Researcher: The target is fibroblast growth factor 21, isoform X1, from the electric eel, possibly just one domain of it. The site is a patch of strands and adjoining loops, and the binder is a helical minibinder of 81 residues.

Target sequence: MMTRCGRDHLYTEFKHRGLFLEMFPNGTITGTPRQTGHTVIELKAVKSGETAIWGVMSSRYLCIDASGQLFSLSVYLDADCSFIEQLESDGYTHFLSTYHKLPVSLNFKGLPQKHMLPYSQFLPLRNNLFSRD

Starting binder: MSVPERRHAVLRMANIFERLPDREAYELNLVIQRAETREELERAMARIRRILRRQTAREPLFSAQQQRYLRIARRLIRRYR

Structure prediction before any mutation:
Amino acid sequence: MMTRCGRDHLYTEFKHRGLFLEMFPNGTITGTPRQTGHTVIELKAVKSGETAIWGVMSSRYLCIDASGQLFSLSVYLDADCSFIEQLESDGYTHFLSTYHKLPVSLNFKGLPQKHMLPYSQFLPLRNNLFSRD
Amino acid sequence: MSVPERRHAVLRMANIFERLPDREAYELNLVIQRAETREELERAMARIRRILRRQTAREPLFSAQQQRYLRIARRLIRRYR
Repeated sequence: MMTRCGRDHLYTEFKHRGLFLEMFPNGTITGTPRQTGHTVIELKAVKSGETAIWGVMSSRYLCIDASGQLFSLSVYLDADCSFIEQLESDGYTHFLSTYHKLPVSLNFKGLPQKHMLPYSQFLPLRNNLFSRD
Repeated sequence: MSVPERRHAVLRMANIFERLPDREAYELNLVIQRAETREELERAMARIRRILRRQTAREPLFSAQQQRYLRIARRLIRRYR
């Protein structure tokens, strides 16, 4: 309980390039190589075994549609914004849409299912993002 | 293993501890992300091993999920070269 009151950055690497999930108030979702105010995330338990990904600065929930495309909403929607958060034996955290069964991936080009999806293995790093810029 | 690859491996191990206080986790992550040499990363690994010893001493108080996280951490840290 106490360790989940903290805030994180969701960091992921693919082919030696690292990105942080970044969520903007206008609804834009992107990957950025640096921690910013918009990369601060809160992982919220919404039901037993289900997690919401909330952008602190944007006040929006990360969501995924039936095609696997990421979007965000200011109001939580169970069908699109619930994820199964799993630390796997490889030491990475994966987020799988509870209802669409699609992974969170910073893959804006949509790779085939038989290949490793880029930017889908996350490290939730404790944040320091409210340091001055 | 290159320094960037080593940094990523060390960062992965540092971020498995579910019950690590936020300040300690933040400071550890900062040191690892800013490390430019293998020596700096090995010092971070020494700290990670101390955290593992501390968490292992508290393991009987952990939930089943927390114990699973600790087993994953122990395995990855043991395999680290």

Modeller: Every structure and outcome here is computed, so anything said about binding is a prediction rather than a measurement.

Researcher: What about the binder mutations Asp22→Glu and Gln33→Arg? Asp22, in a loop, forms a salt bridge with target Arg126, while Gln33 in helix 2 grazes target Phe20, Gln35 and Leu125.

Modeller: The variant scores far below the starting design, with no reliable placement on the target. Glutamate's extra reach may misalign the bridge, or the new arginine may repel target Arg126.

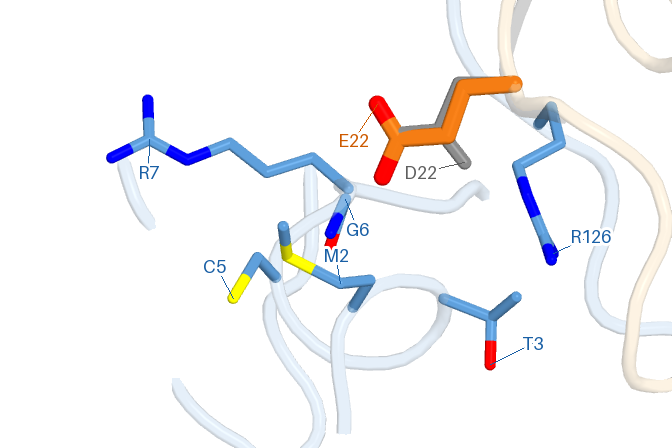
Asp22→Glu near target Arg126, overlaid on the earlier pose, with the old side chain gray, the new orange and target residues blue. Only one of the repeated predictions is pictured each time, with dashes for its possible hydrogen bonds; the text goes by what most predictions agree on, which may be fewer bonds.

Researcher: And Leu11→Tyr with Tyr69→His? Leu11 in helix 1 rests against target Tyr11, Leu123 and Leu125, and Tyr69 in helix 4 against target Leu87.

Modeller: This scores far below the start, and its position is uncertain. Tyrosine may crowd a greasy patch, while histidine offers less hydrophobic surface.

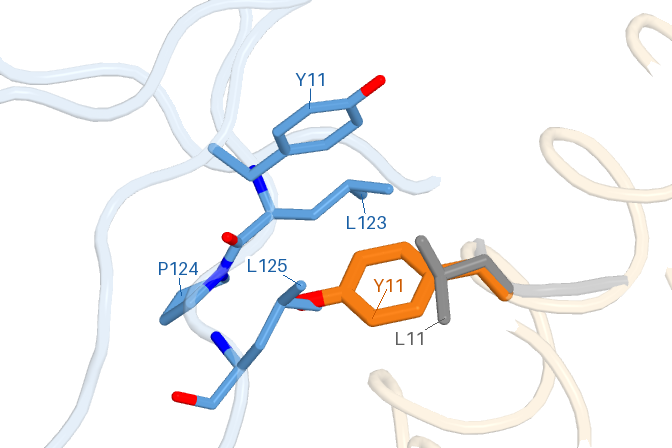
Leu11→Tyr overlaid near target Tyr11, Leu123 and Leu125.

Researcher: Arg68→Ile and Arg75→Asp? These helix 4 arginines hydrogen-bond to the target backbone at Leu87 and Ser89, respectively.

Modeller: The pair scores far below the start, without a dependable pose. Neither new side chain can donate those bonds, a plausible cause.

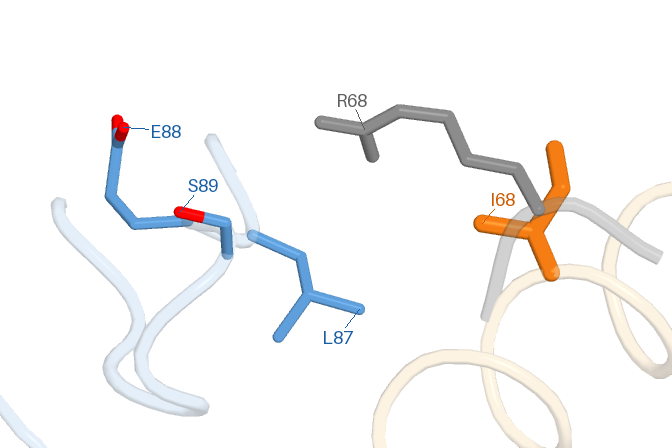
Arg68→Ile beside target Leu87, Glu88 and Ser89.

Researcher: Arg12→Tyr with Gln33→Phe? Arg12 in helix 1 bonds to the backbone of target Asp90 and lies against Gly91, Tyr92 and Leu123. Gln33 makes only glancing contact.

Modeller: Far below the start is where it scores, and no clear complex emerges. Rigid rings may fit poorly where flexible polar chains sat.

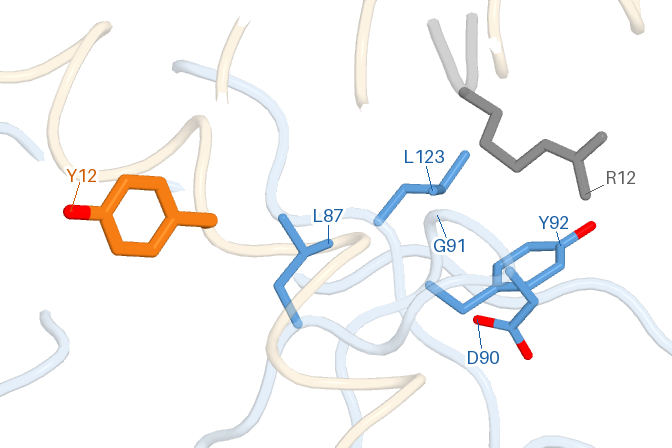
Arg12→Tyr overlaid near target Asp90, Gly91 and Tyr92.

Researcher: Ile16→Glu and Asn29→Asp? Ile16 in helix 1 contacts target Leu87, and Asn29 in helix 2 brushes target Leu125 and Arg126.

Modeller: The variant scores far below the start and has no trustworthy pose. Putting a charge against leucine could be costly, though the two effects cannot be separated.

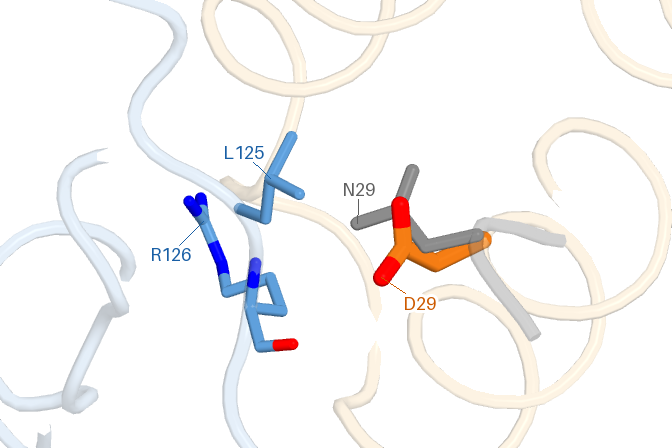
Asn29→Asp overlaid near target Leu125 and Arg126.

Researcher: Asn15→Leu and Ile16→Leu, in helix 1? The originals touch target Leu125 and Leu87, respectively.

Modeller: It scores far below the start, with its placement unresolved. Leucines should suit these greasy partners, so shape may matter as well as hydrophobicity.

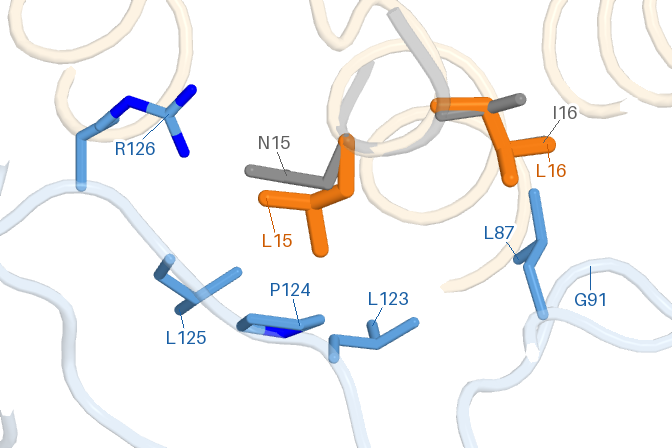
Asn15→Leu and Ile16→Leu overlaid near target Leu87 and Leu125.

Researcher: Glu5→Val and Leu11→Pro? Glu5 in helix 1 leans on target His16, and Leu11 covers target Tyr11, Leu123 and Leu125.

Modeller: The result scores far below the start, lacking a credible pose. Proline has no backbone NH and probably distorts the helix.

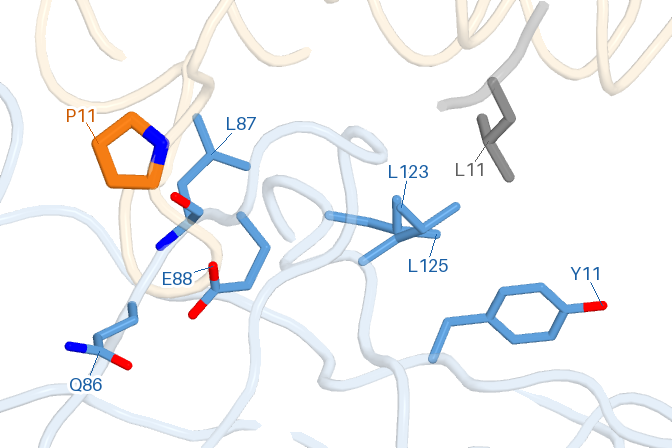
Leu11→Pro overlaid near target Tyr11, Leu123 and Leu125.

Researcher: Arg12→Ala and Asp22→Val, at the residues that reach the target's Asp90 backbone and Arg126?

Modeller: Together they score far below the start, and the binder has no well-defined position. Neither side chain can make the original polar link, which may explain it.

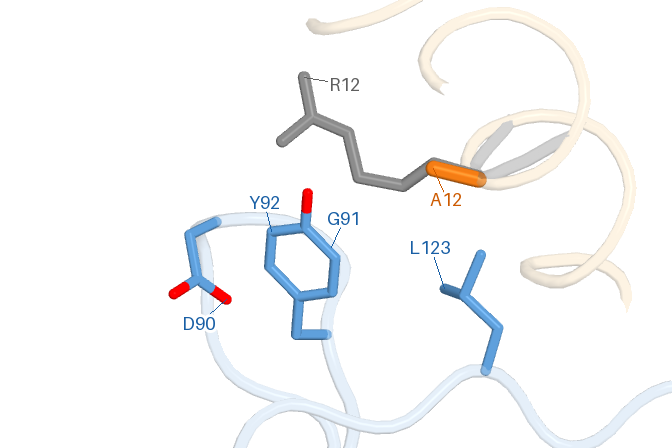
Arg12→Ala overlaid near target Asp90, Tyr92 and Leu123.

Researcher: His8→Asn with Arg68→Tyr? His8 in helix 1 hydrogen-bonds to target Glu13 and Tyr92, and Arg68 to the backbone of target Leu87.

Modeller: This variant scores far below the start, with no convincing pose. Asparagine may fall short, and tyrosine may be too stiff to replace arginine.

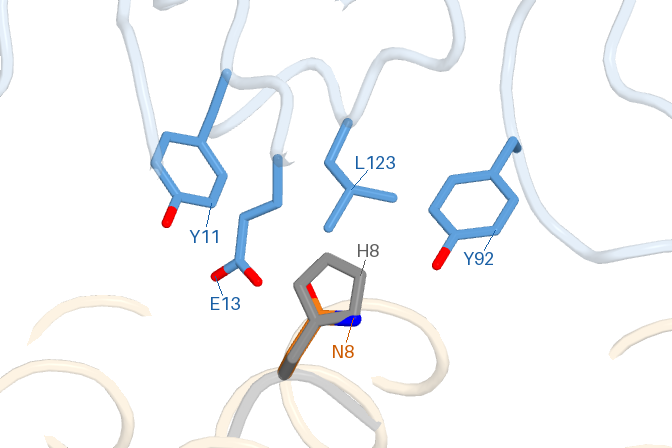
His8→Asn overlaid near target Glu13 and Tyr92.

Researcher: Arg12→Glu and Arg75→Ala? The arginines bond to the target backbone at Asp90 and Ser89.

Modeller: It scores far below the start and cannot be placed reliably. Both donors are gone, and glutamate may be repelled by this acidic loop.

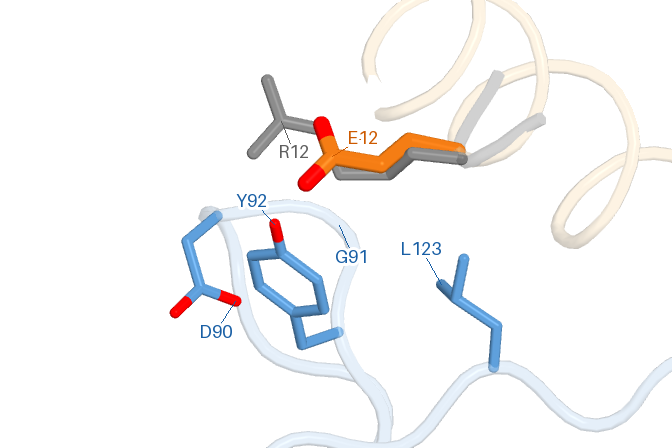
Arg12→Glu overlaid near target Asp90, Gly91 and Tyr92.

Researcher: Asn29→Asp with Gln65→Arg? Asn29 skims target Leu125 and Arg126, while Gln65 in helix 4 has no lasting contact.

Modeller: This scores far above the start and becomes the best design so far. The binder shifts, Asp29 rests on target Arg126 and bonds to its backbone, and Arg65 grazes target Glu85. Binder Arg12 gains a bond to target Tyr92, while Glu5 and His8 lose target His16 and Glu13. Complementary charges may help, but neither mutation earns sole credit. Since Asp29 is tolerated here, Ile16→Glu looks the likelier problem in the earlier pairing.

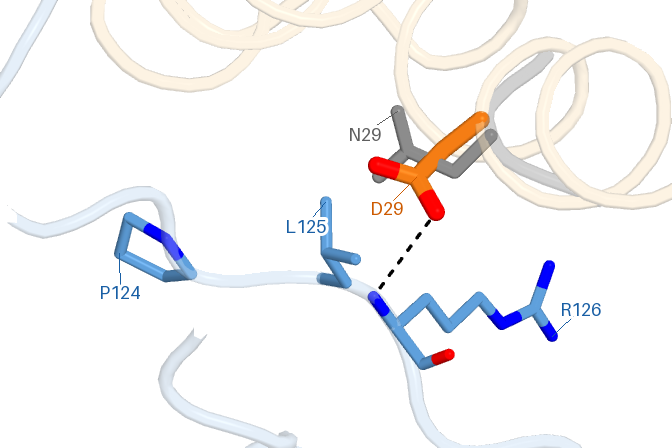
Asn29→Asp near target Leu125 and Arg126, with the old binder overlaid on the new pose.

Researcher: Tyr26→Trp and Glu27→Thr, in helix 2? Tyr26 now lies against target Arg126, which Glu27 only brushes.

Modeller: The variant scores far below the best design so far. Trp26 touches target Met2 and bonds through backbone to Arg126, Thr27 still brushes that arginine, and binder Asp29 gains a salt bridge with it. These contacts do not explain the drop.

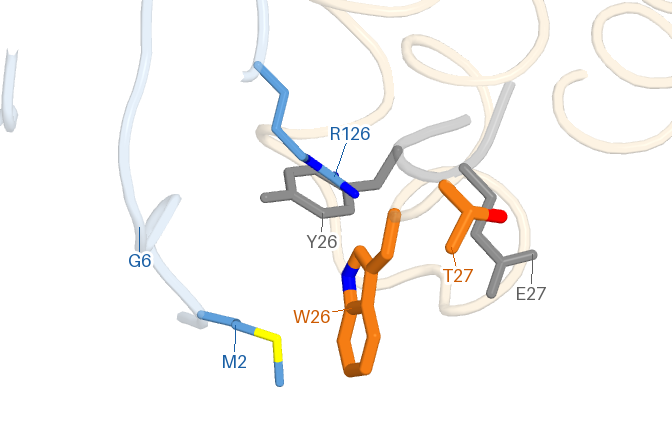
Tyr26→Trp and Glu27→Thr near target Met2 and Arg126.

Researcher: Glu27→Arg with Asp29→Ser? Both acids sit by target Arg126, with Asp29 bonded to its backbone.

Modeller: That scores below the best design so far. Ser29 loses the bond and Arg27 merely grazes target Met1. A more positive helix probably suits Arg126 less well.

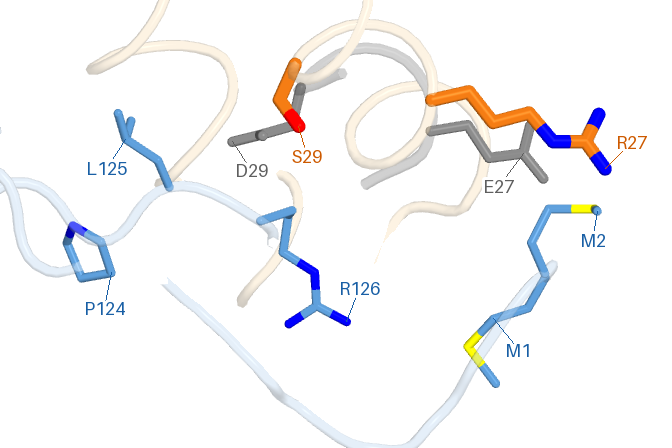
Glu27→Arg and Asp29→Ser near target Met1 and Arg126.

Researcher: Pro21→Gly and Tyr26→Asp? Pro21 is in a loop with no persistent target contact, and Tyr26 rests on target Arg126.

Modeller: This one scores above the best design so far and replaces it. Asp26 forms a salt bridge with target Arg126, and binder Arg19 gains contact with target Thr93. The bridge may help, but so might a more flexible loop, although Gly21 stays clear of the target.

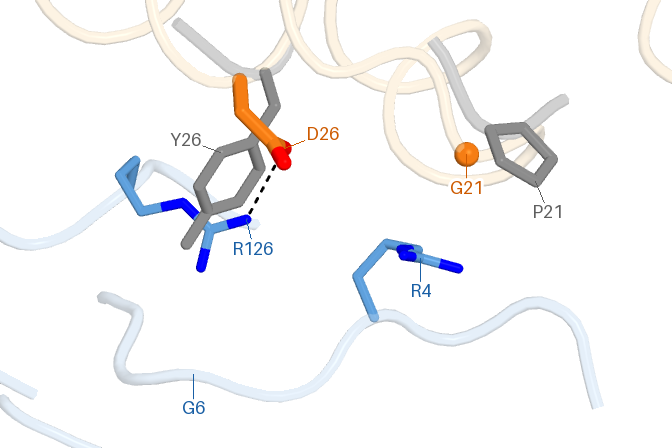
Tyr26→Asp and Pro21→Gly near target Arg4 and Arg126.

Researcher: Arg65→Trp and Ile72→Leu, in helix 4? Arg65 now touches target Met2 and bonds to the Glu85 backbone, while Ile72 contacts target Leu87 and Ser89.

Modeller: They score far below the best design so far. The pose shifts and neither new residue keeps a stable contact. Binder Glu18, Arg19 and Gln33 also lose target Arg126, Thr93 and Gln35, respectively, suggesting that helix 4 helps position the whole binder.

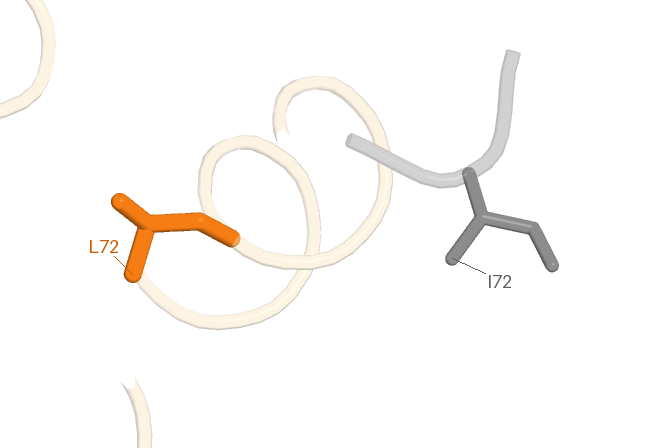
Ile72→Leu with the old binder overlaid on the new pose and no target residue close enough to draw.

Researcher: Glu18→Thr in helix 1, with Asp26→Asn? Both acids form salt bridges with target Arg126.

Modeller: The variant scores about level with the best design so far, which stays. Thr18 loses contact, but Asn26 rests on Arg126 and keeps a backbone hydrogen bond with it. Those salt bridges therefore seem dispensable.

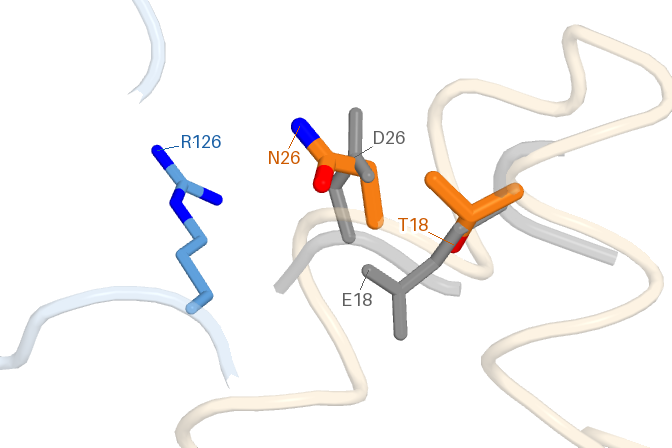
Glu18→Thr and Asp26→Asn beside target Arg126.

Researcher: Arg12→Gln and Glu18→Lys? Arg12 bonds to target Tyr92 and the Asp90 backbone, and Glu18 pairs with target Arg126.

Modeller: It scores far below the best design so far. Gln12 keeps the packing and backbone bond but loses the Tyr92 bond, while binder His8 gains one. Lys18 bonds to the backbone of target Pro124, and binder Leu76 leaves target Asp90. Losing arginine's charge near Asp90, or adding lysine's near Arg126, could be responsible.

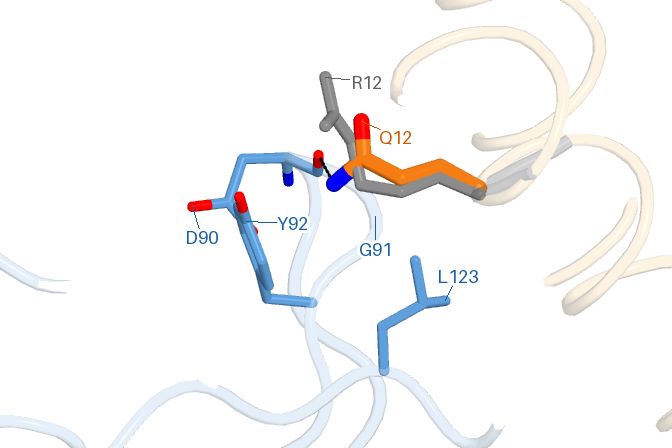
Arg12→Gln beside target Asp90, Gly91, Tyr92 and Leu123.

Researcher: Which design is best overall, and what does this target want?

Modeller: It carries Pro21→Gly, Tyr26→Asp, Asn29→Asp and Gln65→Arg, and scores far above the start, with a confidently predicted interface.

Final binder: MSVPERRHAVLRMANIFERLGDREADELDLVIQRAETREELERAMARIRRILRRQTAREPLFSARQQRYLRIARRLIRRYR

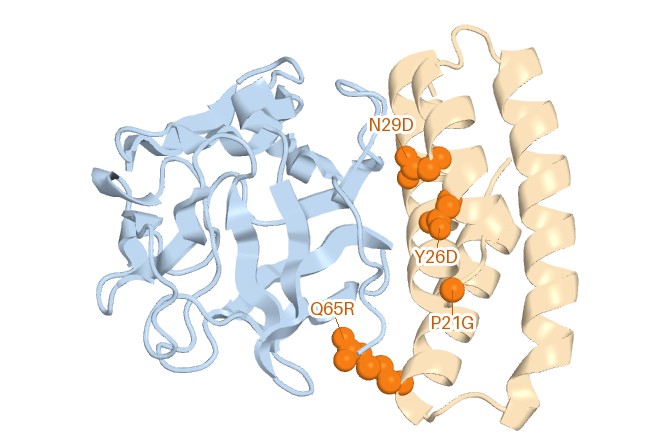
The final complex, with the target pale blue, the binder pale orange and side chains that differ from the start as orange spheres.

Modeller: Mutations came in pairs, so advice on single positions is inferred. The predictions favor hydrophobic binder residues on the target's leucines: Leu11 on Leu125, and Ile16, Tyr69 and Ile72 on Leu87. They favor long hydrogen-bond donors along the target's Glu85 to Tyr92 stretch, supplied by binder Arg12, Arg65 and Arg68. Around target Arg126 they favor small acidic or polar side chains, with aspartate at binder position 29 and aspartate or asparagine at 26. They argue against replacing binder Arg12, putting proline in helix 1, reshaping or charging the residues on target Leu87, and adding tryptophan or positive charge beside target Arg126.